Client: What is the target, and where does the binder sit on it?

Consultant: It is a DUF3791 domain-containing protein from Clostridia, a bacterial protein whose family name marks a domain of unknown function. The binder is a nanobody, a single antibody domain that makes most of its contacts through three loops, CDR1 to CDR3.

Client: Here are the starting sequences, each numbered sequentially along its chain.
Target: MINEKEMDFVVYCVENLANYINEDSVKVFDLLDENELIEGYILKFYDILHTQGKVWIVEDLVEQLEKSGCDEYVSK
Starting binder: QVQLVETGGGLVQAGGSLRLSCATSGFTLSKGINGWYRQAPGKERELVASINTDGGTYYADSVKGRFTISRDNAKNTISLEMNSLKPDDTAVYYCNIFDLKSYAQWNWGQGTQVTVSS

Structure prediction before any mutation:
């Protein structure tokens, strides 16, 4: 079960990544979810990831998407 | 393949200092988040300090200003300098490596016992 702090962190990641790549937040959520990065990364490793700064976490998520072959969607 | 060995624990009086060391092999430390966790009897494991790929650090509120994490990539070591120790710092301390590429964590060596007497 996802608690309020974990959900807030997911929203934080999605909104900041969306701003960084200039894309719609719903599309960014779907992109992350399709690559198993919502439950399989952000939530699974919440304890260590939520302690990171905004720039670091956004750049990390871009890299995770690039590893998944999503380069064309995350270009600035 | 990845190995972690914690050393440097011991018995110390309140207000004292200890330096913990984590000897690692099988992983390039700068490619992950490296950290120290602790677990006191009957309590859940907690993240005490971490250092990320860029050298950015995190400290739990209970240790800010007293503990310093550092990393020596050439020697493959992660260190925790602990000052102004309190009885509440008594725990087994474990180092941790989180690999951002494989999503693996290596964090269950033997640990090193830190005991702070009043």
């Amino acid at each position: 079960m996802i608690n309020e702090k974990e959900m807030d962190f997911v929203v934080y990641c999605v909104e900041n990544l969306a701003n960084y790549i200039n894309e719609d937040s719903v599309k960014v959520f779907d992109l992350l979810d399709e690559n198993e990065l919502i439950e399989g990364y952000i939530l699974k490793f919440y304890d260590i990831l939520h302690t990171q700064g905004k720039v670091w976490i956004v750049e990390d998520l871009v890299e995770q998407l690039e590893k998944s072959g999503c380069d064309e969607y995350v270009s600035k | 393949q990845v190995q972690l060995v914690e050393t440097g624990g011991g018995l110390v009086q309140a207000g004292g200092s200890l330096r913990l060391s984590c000897a690692t092999s099988g992983f390039t430390l700068s490619k992950g988040i490296n950290g120290w966790y602790r677990q006191a009897p009957g309590k859940e494991r907690e993240l005490v300090a971490s250092i990320n790929t860029d050298g950015g650090t995190y400290y739990a509120d209970s240790v800010k200003g007293r503990f310093t994490i550092s990393r020596d990539n050439a020697k493959n070591t992660i260190s925790l300098e602990m000052n102004s120790l309190k009885p509440d710092d008594t725990a087994v301390y474990y180092c941790n490596i989180f690999d951002l590429k494989s999503y693996a964590q290596w964090n269950w060596g033997q640990g090193t016992q830190v005991t702070v007497s009043s």

Consultant: The site is mostly helical. CDR1 and CDR2 of the starting binder cover target residues Ile48, Thr51, Gln52 and Trp56, while CDR3 reaches Tyr41, Phe45, Ile48, Trp56, Gln64 and Lys67. It is a greasy, aromatic surface with polar groups around it. Structures and binding changes alike come from a prediction model's judgement of each variant's interface; nothing here is measured.

Client: The first round combines N52K+F98W+Y103S. What do the old residues do?

Consultant: Asn52, in CDR2, hydrogen-bonds to target Gln52 and packs against Trp56. In CDR3, Phe98 packs on Phe45 and Ile48, and Tyr103 packs on Tyr41, Phe45 and Gln64, with a hydrogen bond to Gln64. Predicted binding is sharply reduced, and the starting design remains the incumbent. The model finds no placement it trusts, so new contacts can't be read. Lys52 brings a charge and Trp98 more bulk, either of which may fit poorly, but the three replacements can't be separated.

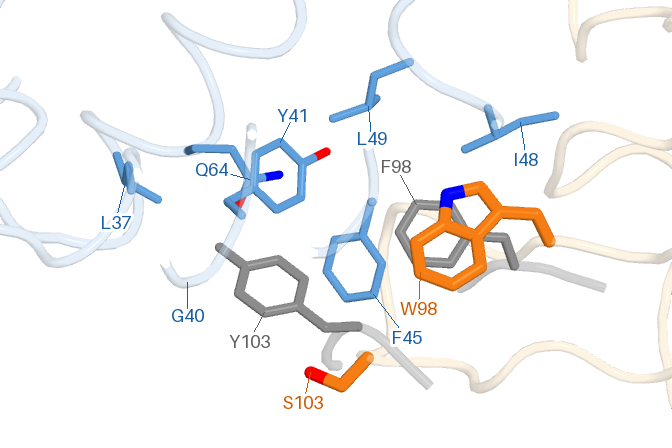
Close-up of F98W and Y103S, with old side chains gray, new ones orange and target residues, including Tyr41, Phe45, Ile48 and Gln64, blue. Here and below, any dashes link polar atoms that lie close in one sampled model; only those that persist from model to model count as bonds in the text.

Client: Next is Y103D+Q105K, both in CDR3.

Consultant: Tyr103 has the contacts just described, and Gln105 only grazes target Phe45. Predicted binding is essentially unchanged, so the incumbent stays. Asp103 makes no steady contact, and Lys105 still only grazes Phe45. Elsewhere, binder Lys101 forms a salt bridge with target Glu63, Ala104 packs on Tyr41, and Trp106 packs on Phe45. These gains may offset the loss of the tyrosine's contacts.

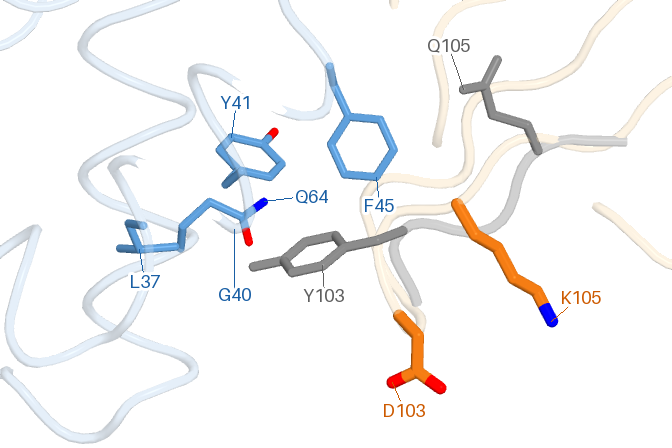
Close-up of Y103D and Q105K beside target residues Tyr41, Phe45 and Gln64.

Client: What about I33E+N52S+Y58E?

Consultant: Ile33, in CDR1, packs on target Ile48, Gln52 and Trp56. Asn52 touches Gln52 and Trp56, and Tyr58, in CDR2, packs on Thr51. Predicted binding falls sharply, and the incumbent is kept. The variant has no dependable modelled pose. A likely factor is Glu33, which would put a charge where a greasy side chain had been, though the other two replacements may share the blame.

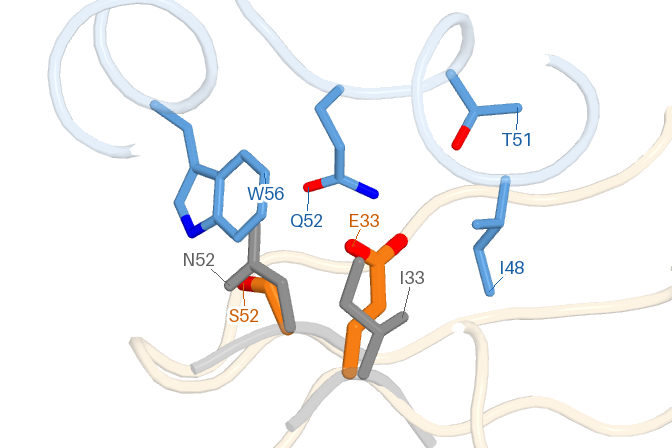
Close-up of I33E and N52S, the variant laid onto the earlier design's pose, with target residues Ile48, Thr51, Gln52 and Trp56.

Client: And I33N+Y58N, which is polar but uncharged?

Consultant: The old contacts are the same: Ile33 on Ile48, Gln52 and Trp56, and Tyr58 on Thr51. Again predicted binding is sharply reduced, leaving the incumbent in place. No reliable pose emerges. Asparagine is smaller than tyrosine and more polar than isoleucine, so packing is probably lost at one or both positions. Charge, at least, is not needed for a large predicted loss here.

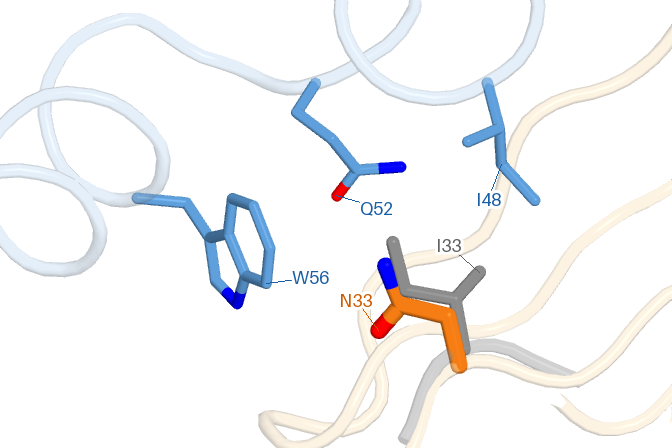
Close-up of I33N, the variant laid onto the earlier design's pose, near target residues Ile48, Gln52 and Trp56.

Client: The next round moves to the later part of CDR3 with S102G+W106E.

Consultant: Neither Ser102 nor Trp106 has a steady contact with the target in the incumbent. Predicted binding is improved, and this variant becomes the new incumbent. Gly102 now makes a backbone hydrogen bond to target Lys67, and Glu106 packs on Phe45. Phe98 adds Leu49, while Leu100 and Ala104 both pack on Tyr41. Tyr103 loses its packing on Tyr41 and Phe45, and binder Asp54 no longer sits close to the like-charged Glu59. Easing that repulsion may help, but the round doesn't show which replacement matters more.

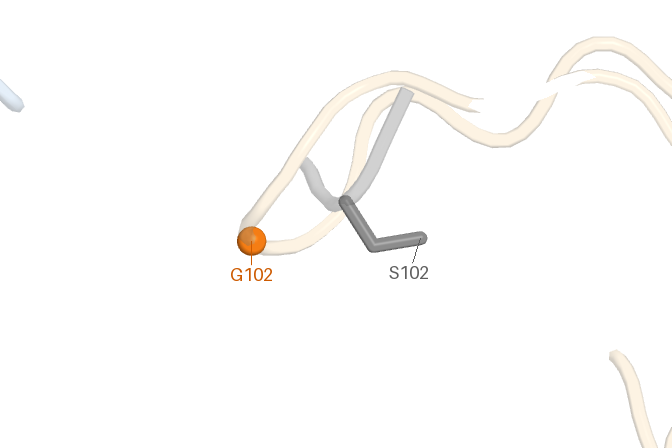
Close-up of S102G, with no target residue close enough to be drawn.

Client: Now N52K+T53S+Y58W, all in CDR2.

Consultant: Asn52 hydrogen-bonds to target Gln52 and packs on Trp56, Thr53 hydrogen-bonds to Trp56, and Tyr58 packs on Thr51. The prediction is a sharp reduction in binding, so the incumbent holds. The model can't place this variant with confidence. Lys52 adds length and charge where a compact polar residue had sat, which may disturb the fit. Trp58 is also bulkier than tyrosine, and the round can't tell them apart.

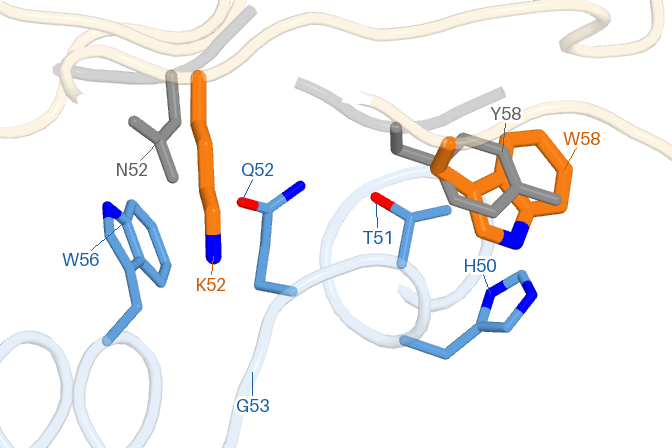
Close-up of N52K and Y58W with target residues Thr51, Gln52 and Trp56.

Client: What happens with I33V+Y58R+F98T?

Consultant: Ile33 packs on target Ile48, Gln52 and Trp56, and Tyr58 on Thr51. Phe98 now reaches Tyr41, Phe45, Ile48 and Leu49. Predicted binding is sharply reduced, and the incumbent is unchanged. There is no trustworthy pose to read. Thr98 is far smaller than phenylalanine and has no ring, so a loss of greasy contact is a reasonable suspicion. Val33 is a mild change by comparison, but its share remains unknown.

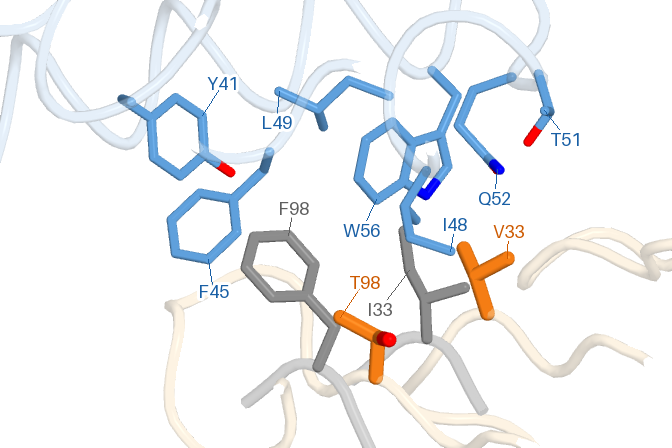
Close-up of I33V and F98T among target residues Tyr41, Phe45, Ile48, Leu49 and Trp56.

Client: Then I33D+N52L+Q105L?

Consultant: Ile33 and Asn52 hold the same contacts as before, and Gln105 merely grazes target Phe45. Predicted binding drops sharply, and the incumbent survives. The modelled pose is again unreliable. Asp33 would set a negative charge against a largely greasy patch, while Leu52 can't supply the side-chain hydrogen bond that asparagine makes to Gln52. Either could contribute.

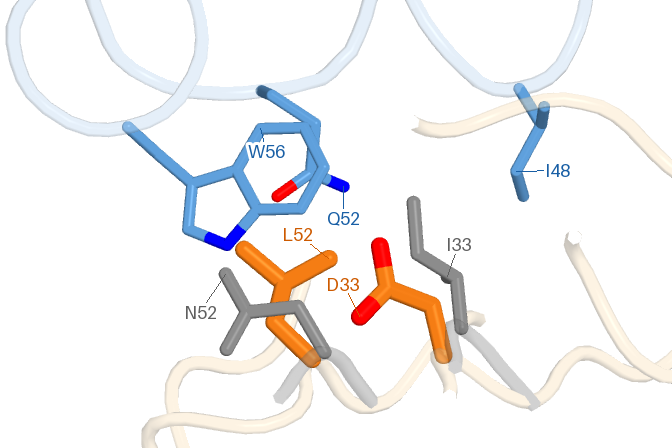
Close-up of I33D and N52L, the variant laid onto the earlier design's pose, with target residues Ile48, Gln52 and Trp56.

Client: Next, L100F+A104G in CDR3.

Consultant: Leu100 packs on target Tyr41 and Trp56, and its backbone hydrogen-bonds to Lys67. Ala104 packs on Tyr41 and Phe45. Predicted binding is reduced, though less severely than in the rounds without a dependable pose, and the incumbent stays. Phe100 keeps Trp56 and makes backbone hydrogen bonds to Gln64 and Lys67, but loses Tyr41. Gly104 only skims Tyr41 and Phe45. Lys101 gains a salt bridge with Glu63, yet Asn52 and Thr53 both lose their contacts with Trp56. The bulkier Phe100 may disturb that neighborhood.

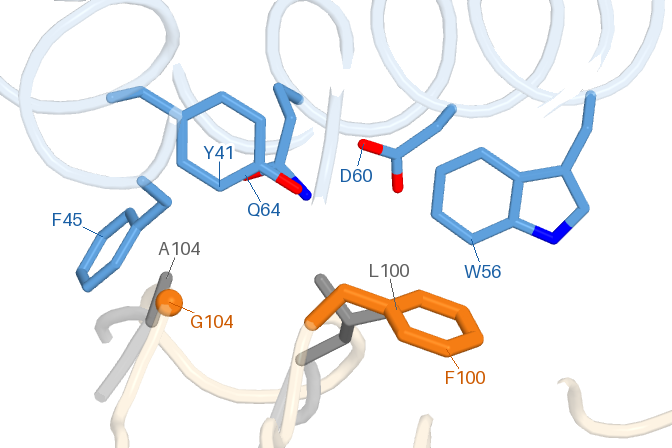
Close-up of L100F and A104G with target residues Tyr41, Phe45, Trp56 and Gln64.

Client: A104G returns in the next round, this time as Y103G+A104G.

Consultant: In the incumbent, Tyr103 has no steady contact, while Ala104 packs on target Tyr41 and Phe45. Predicted binding is improved, and the pair is carried forward. Gly103 lightly touches Gly40, Tyr41, Phe45 and Gln64, and Gly104 skims Tyr41 and Phe45. Leu100 gains a backbone hydrogen bond to Gln64 but loses Tyr41, and Gly102 loses its bond to Lys67. The contacts alone don't explain the gain; perhaps the smaller residues let the loop sit more comfortably.

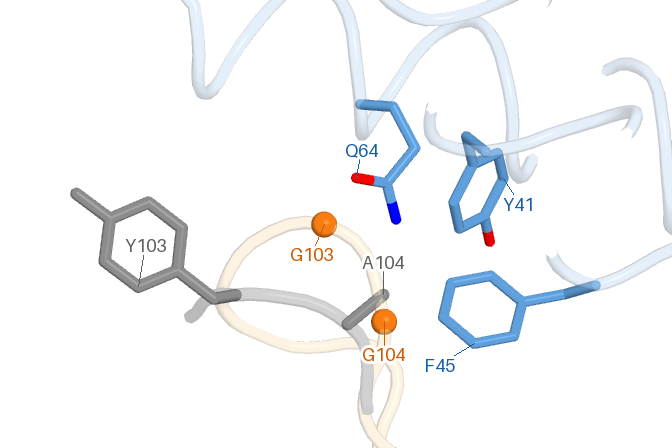
Close-up of Y103G and A104G with target residues Tyr41, Phe45 and Gln64.

Client: Now S50P+N52R+G103S.

Consultant: Ser50, in CDR2, sits lightly against target Ile48, Thr51 and Gln52. Asn52 bonds to Gln52 and packs on Trp56, and Gly103 has the light contacts just described. Predicted binding falls sharply, and the incumbent remains. No pose is dependable. Proline is rigid and arginine is long and charged, so either may upset CDR2, but Ser103 can't be cleared.

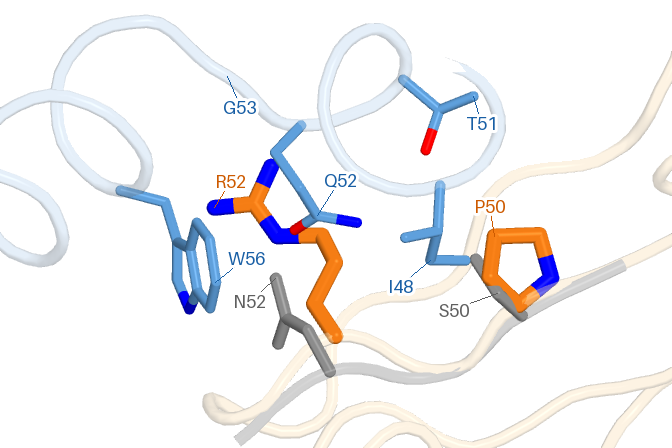
Close-up of S50P and N52R, the variant laid onto the earlier design's pose, with target residues Ile48, Thr51, Gln52 and Trp56.

Client: What of L100M+K101R+Q105K?

Consultant: Leu100 packs on target Trp56 and makes a backbone hydrogen bond to Gln64. Lys101 just reaches Lys67, and Gln105 grazes Phe45. Predicted binding is improved, so this variant becomes the incumbent. Met100 keeps both of leucine's contacts and adds Asp60. Arg101 and Lys105 touch only what their predecessors touched. Methionine's longer, flexible side chain may explain the extra contact, but the gain belongs to the combination.

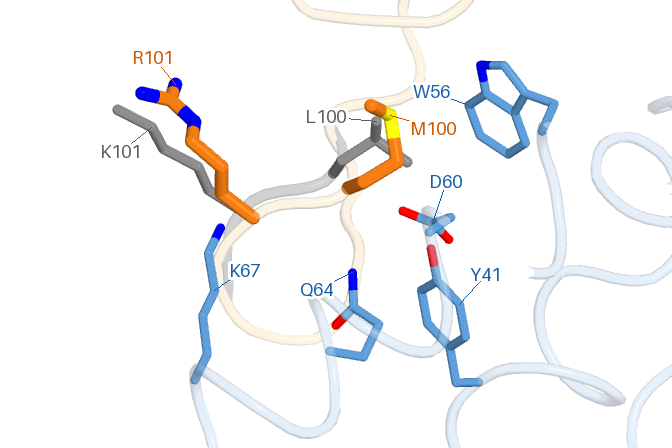
Close-up of L100M and K101R with target residues Trp56, Asp60, Gln64 and Lys67.

Client: The next round puts larger residues at the two glycines: G103T+G104F.

Consultant: Gly103 lightly touches target Gly40, Tyr41, Phe45 and Gln64, and Gly104 skims Tyr41 and Phe45. Predicted binding is sharply reduced, and the incumbent stands. Thr103 has no steady contact. Phe104 does pack on Phe45, but Glu106 loses its own packing there. The added bulk probably displaces other parts of the loop, so one new aromatic contact doesn't rescue the interface.

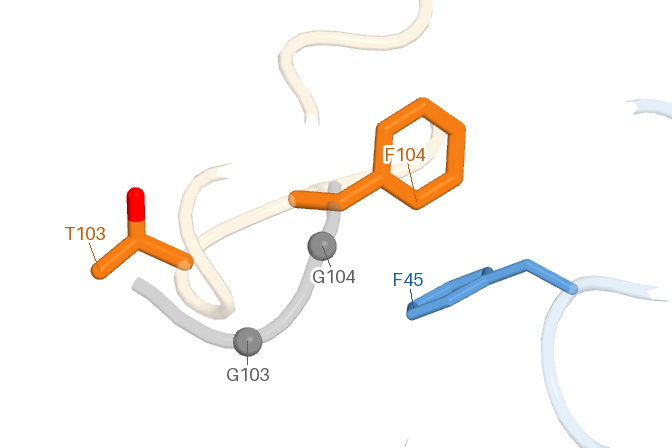
Close-up of G103T and G104F, the old binder laid onto the new pose, with target residue Phe45.

Client: And Y58L+F98Y?

Consultant: Tyr58 packs on target Thr51, and Phe98 on Tyr41, Phe45, Ile48 and Leu49. Predicted binding is again sharply reduced, with the incumbent retained. The model offers no reliable pose. Tyr98 keeps the ring but adds a polar hydroxyl in greasy surroundings, while Leu58 loses a ring. Either may matter.

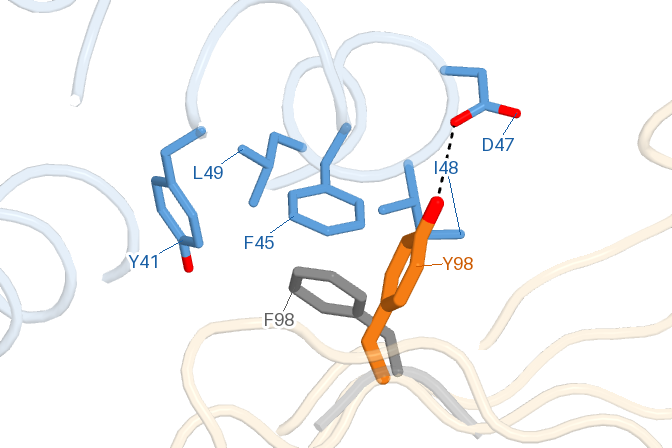
Close-up of F98Y with target residues Tyr41, Phe45, Ile48 and Leu49.

Client: Then S50M+G104M, two methionines.

Consultant: Ser50 lightly touches target Ile48, Thr51 and Gln52, and Gly104 skims Tyr41 and Phe45. Predicted binding is sharply reduced, so the incumbent doesn't change. No placement is convincing. Both replacements add considerable bulk where the old residues make only light contact, and crowding at either position is a plausible cause.

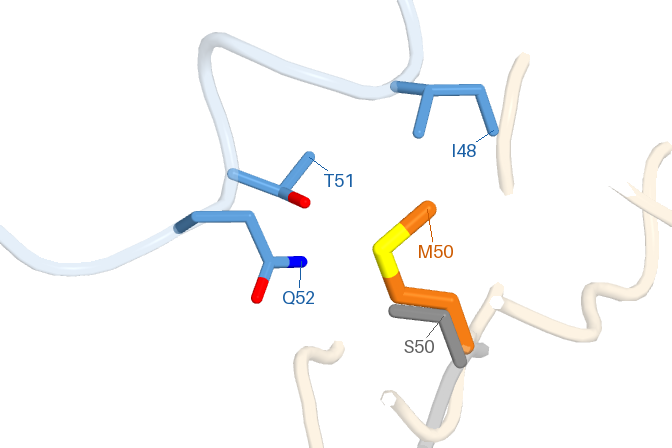
Close-up of S50M with target residues Ile48, Thr51 and Gln52.

Client: What about I33F+Y58W, which keeps both positions greasy?

Consultant: Ile33 packs on target Ile48, Gln52 and Trp56, and Tyr58 on Thr51. The result is a sharp reduction in predicted binding, and the incumbent stays. The pose can't be trusted. Both new side chains are larger than the old ones, so the likely problem is size rather than polarity, though its location is uncertain.

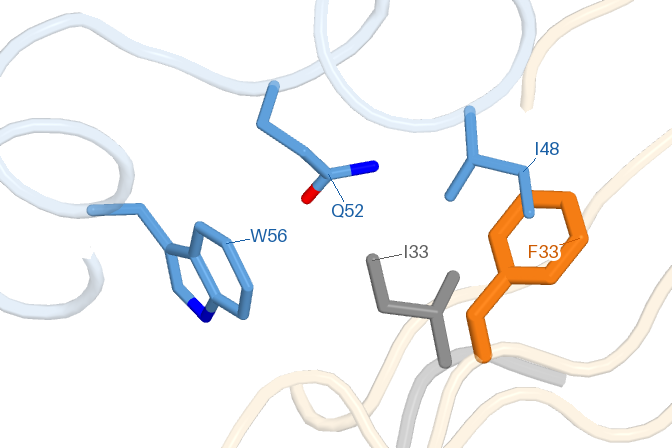
Close-up of I33F with target residues Ile48, Gln52 and Trp56.

Client: Next, S50Y+N52Y.

Consultant: Ser50 makes its light contacts with target Ile48, Thr51 and Gln52, and Asn52 hydrogen-bonds to Gln52. Predicted binding is sharply reduced, and the incumbent is kept. Once more there is no dependable pose. Two large rings replace two small polar side chains, so crowding is the simplest inference.

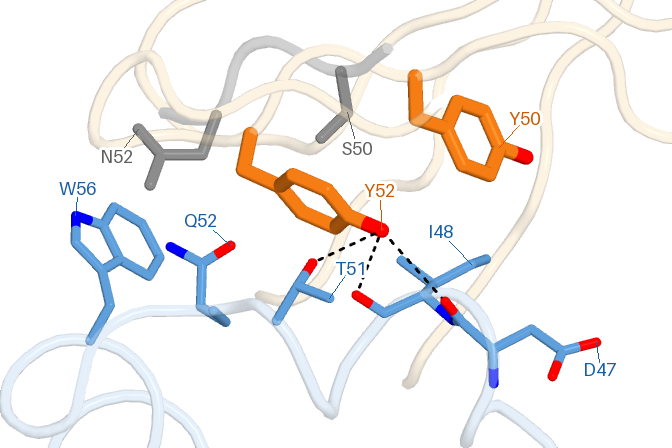
Close-up of S50Y and N52Y with target residues Ile48, Thr51, Gln52 and Trp56.

Client: And M100Y+E106Y?

Consultant: Met100 packs on target Trp56 and Asp60, with a backbone hydrogen bond to Gln64, and Glu106 packs on Phe45. Predicted binding is reduced, plainly but not drastically, and the incumbent remains. Tyr100 keeps Trp56 and the backbone bond but loses Asp60. Tyr106 keeps Phe45 and adds Ile48. The lost Asp60 contact may outweigh that gain, though the two replacements weren't separated.

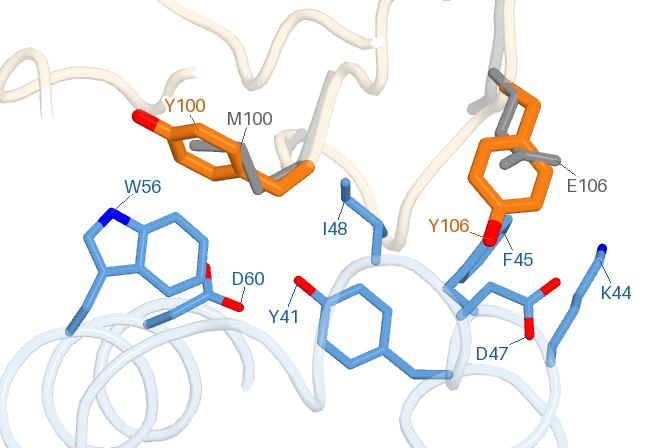
Close-up of M100Y and E106Y with target residues Phe45, Ile48, Trp56 and Asp60.

Client: So which design finishes best?

Consultant: The one from the L100M+K101R+Q105K round, which also carries S102G+W106E and Y103G+A104G. Its predicted binding is far better than the starting design's.
Final binder: QVQLVETGGGLVQAGGSLRLSCATSGFTLSKGINGWYRQAPGKERELVASINTDGGTYYADSVKGRFTISRDNAKNTISLEMNSLKPDDTAVYYCNIFDMRGGGKENWGQGTQVTVSS

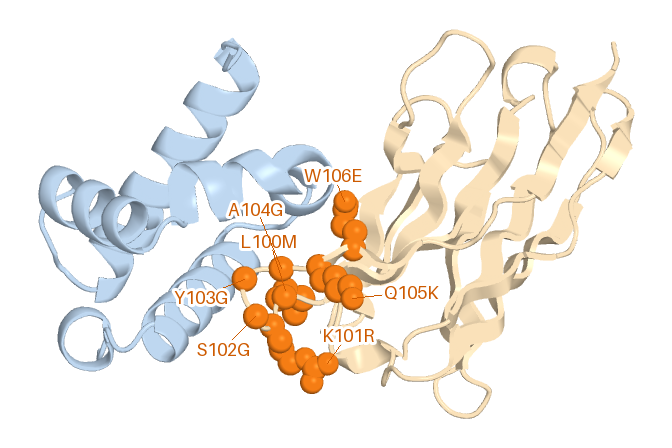
The whole final complex, target pale blue and binder pale orange, with side chains that differ from the start shown as orange spheres.

Client: What does this target want from a binder?

Consultant: The predictions favor leaving the CDR1 and CDR2 core alone. Ile33 supplies a mid-sized greasy side chain for Ile48, Gln52 and Trp56; Asn52 a compact polar one for Gln52; Thr53 a hydrogen bond to Trp56; and Tyr58 a ring against Thr51. Ser50 appears to need to stay small. Every round that altered any of these lost heavily, but always in combination, so no single position is proven essential.

In CDR3, Phe98 fills the greasy pocket of Tyr41, Phe45, Ile48 and Leu49, and rounds with tryptophan, threonine or tyrosine there all fell sharply. Position 100 favors a flexible, greasy side chain: methionine came with a gain, while phenylalanine and tyrosine came with losses. Glycines at 103 and 104 are favored as a pair, and bulk there is best avoided. Glu106 suits Phe45 better than its first contact-free tryptophan seemed to, though S102G arrived with it. Positions 101 and 105 accept a positive charge, but their contacts are too slight to credit them with the gain.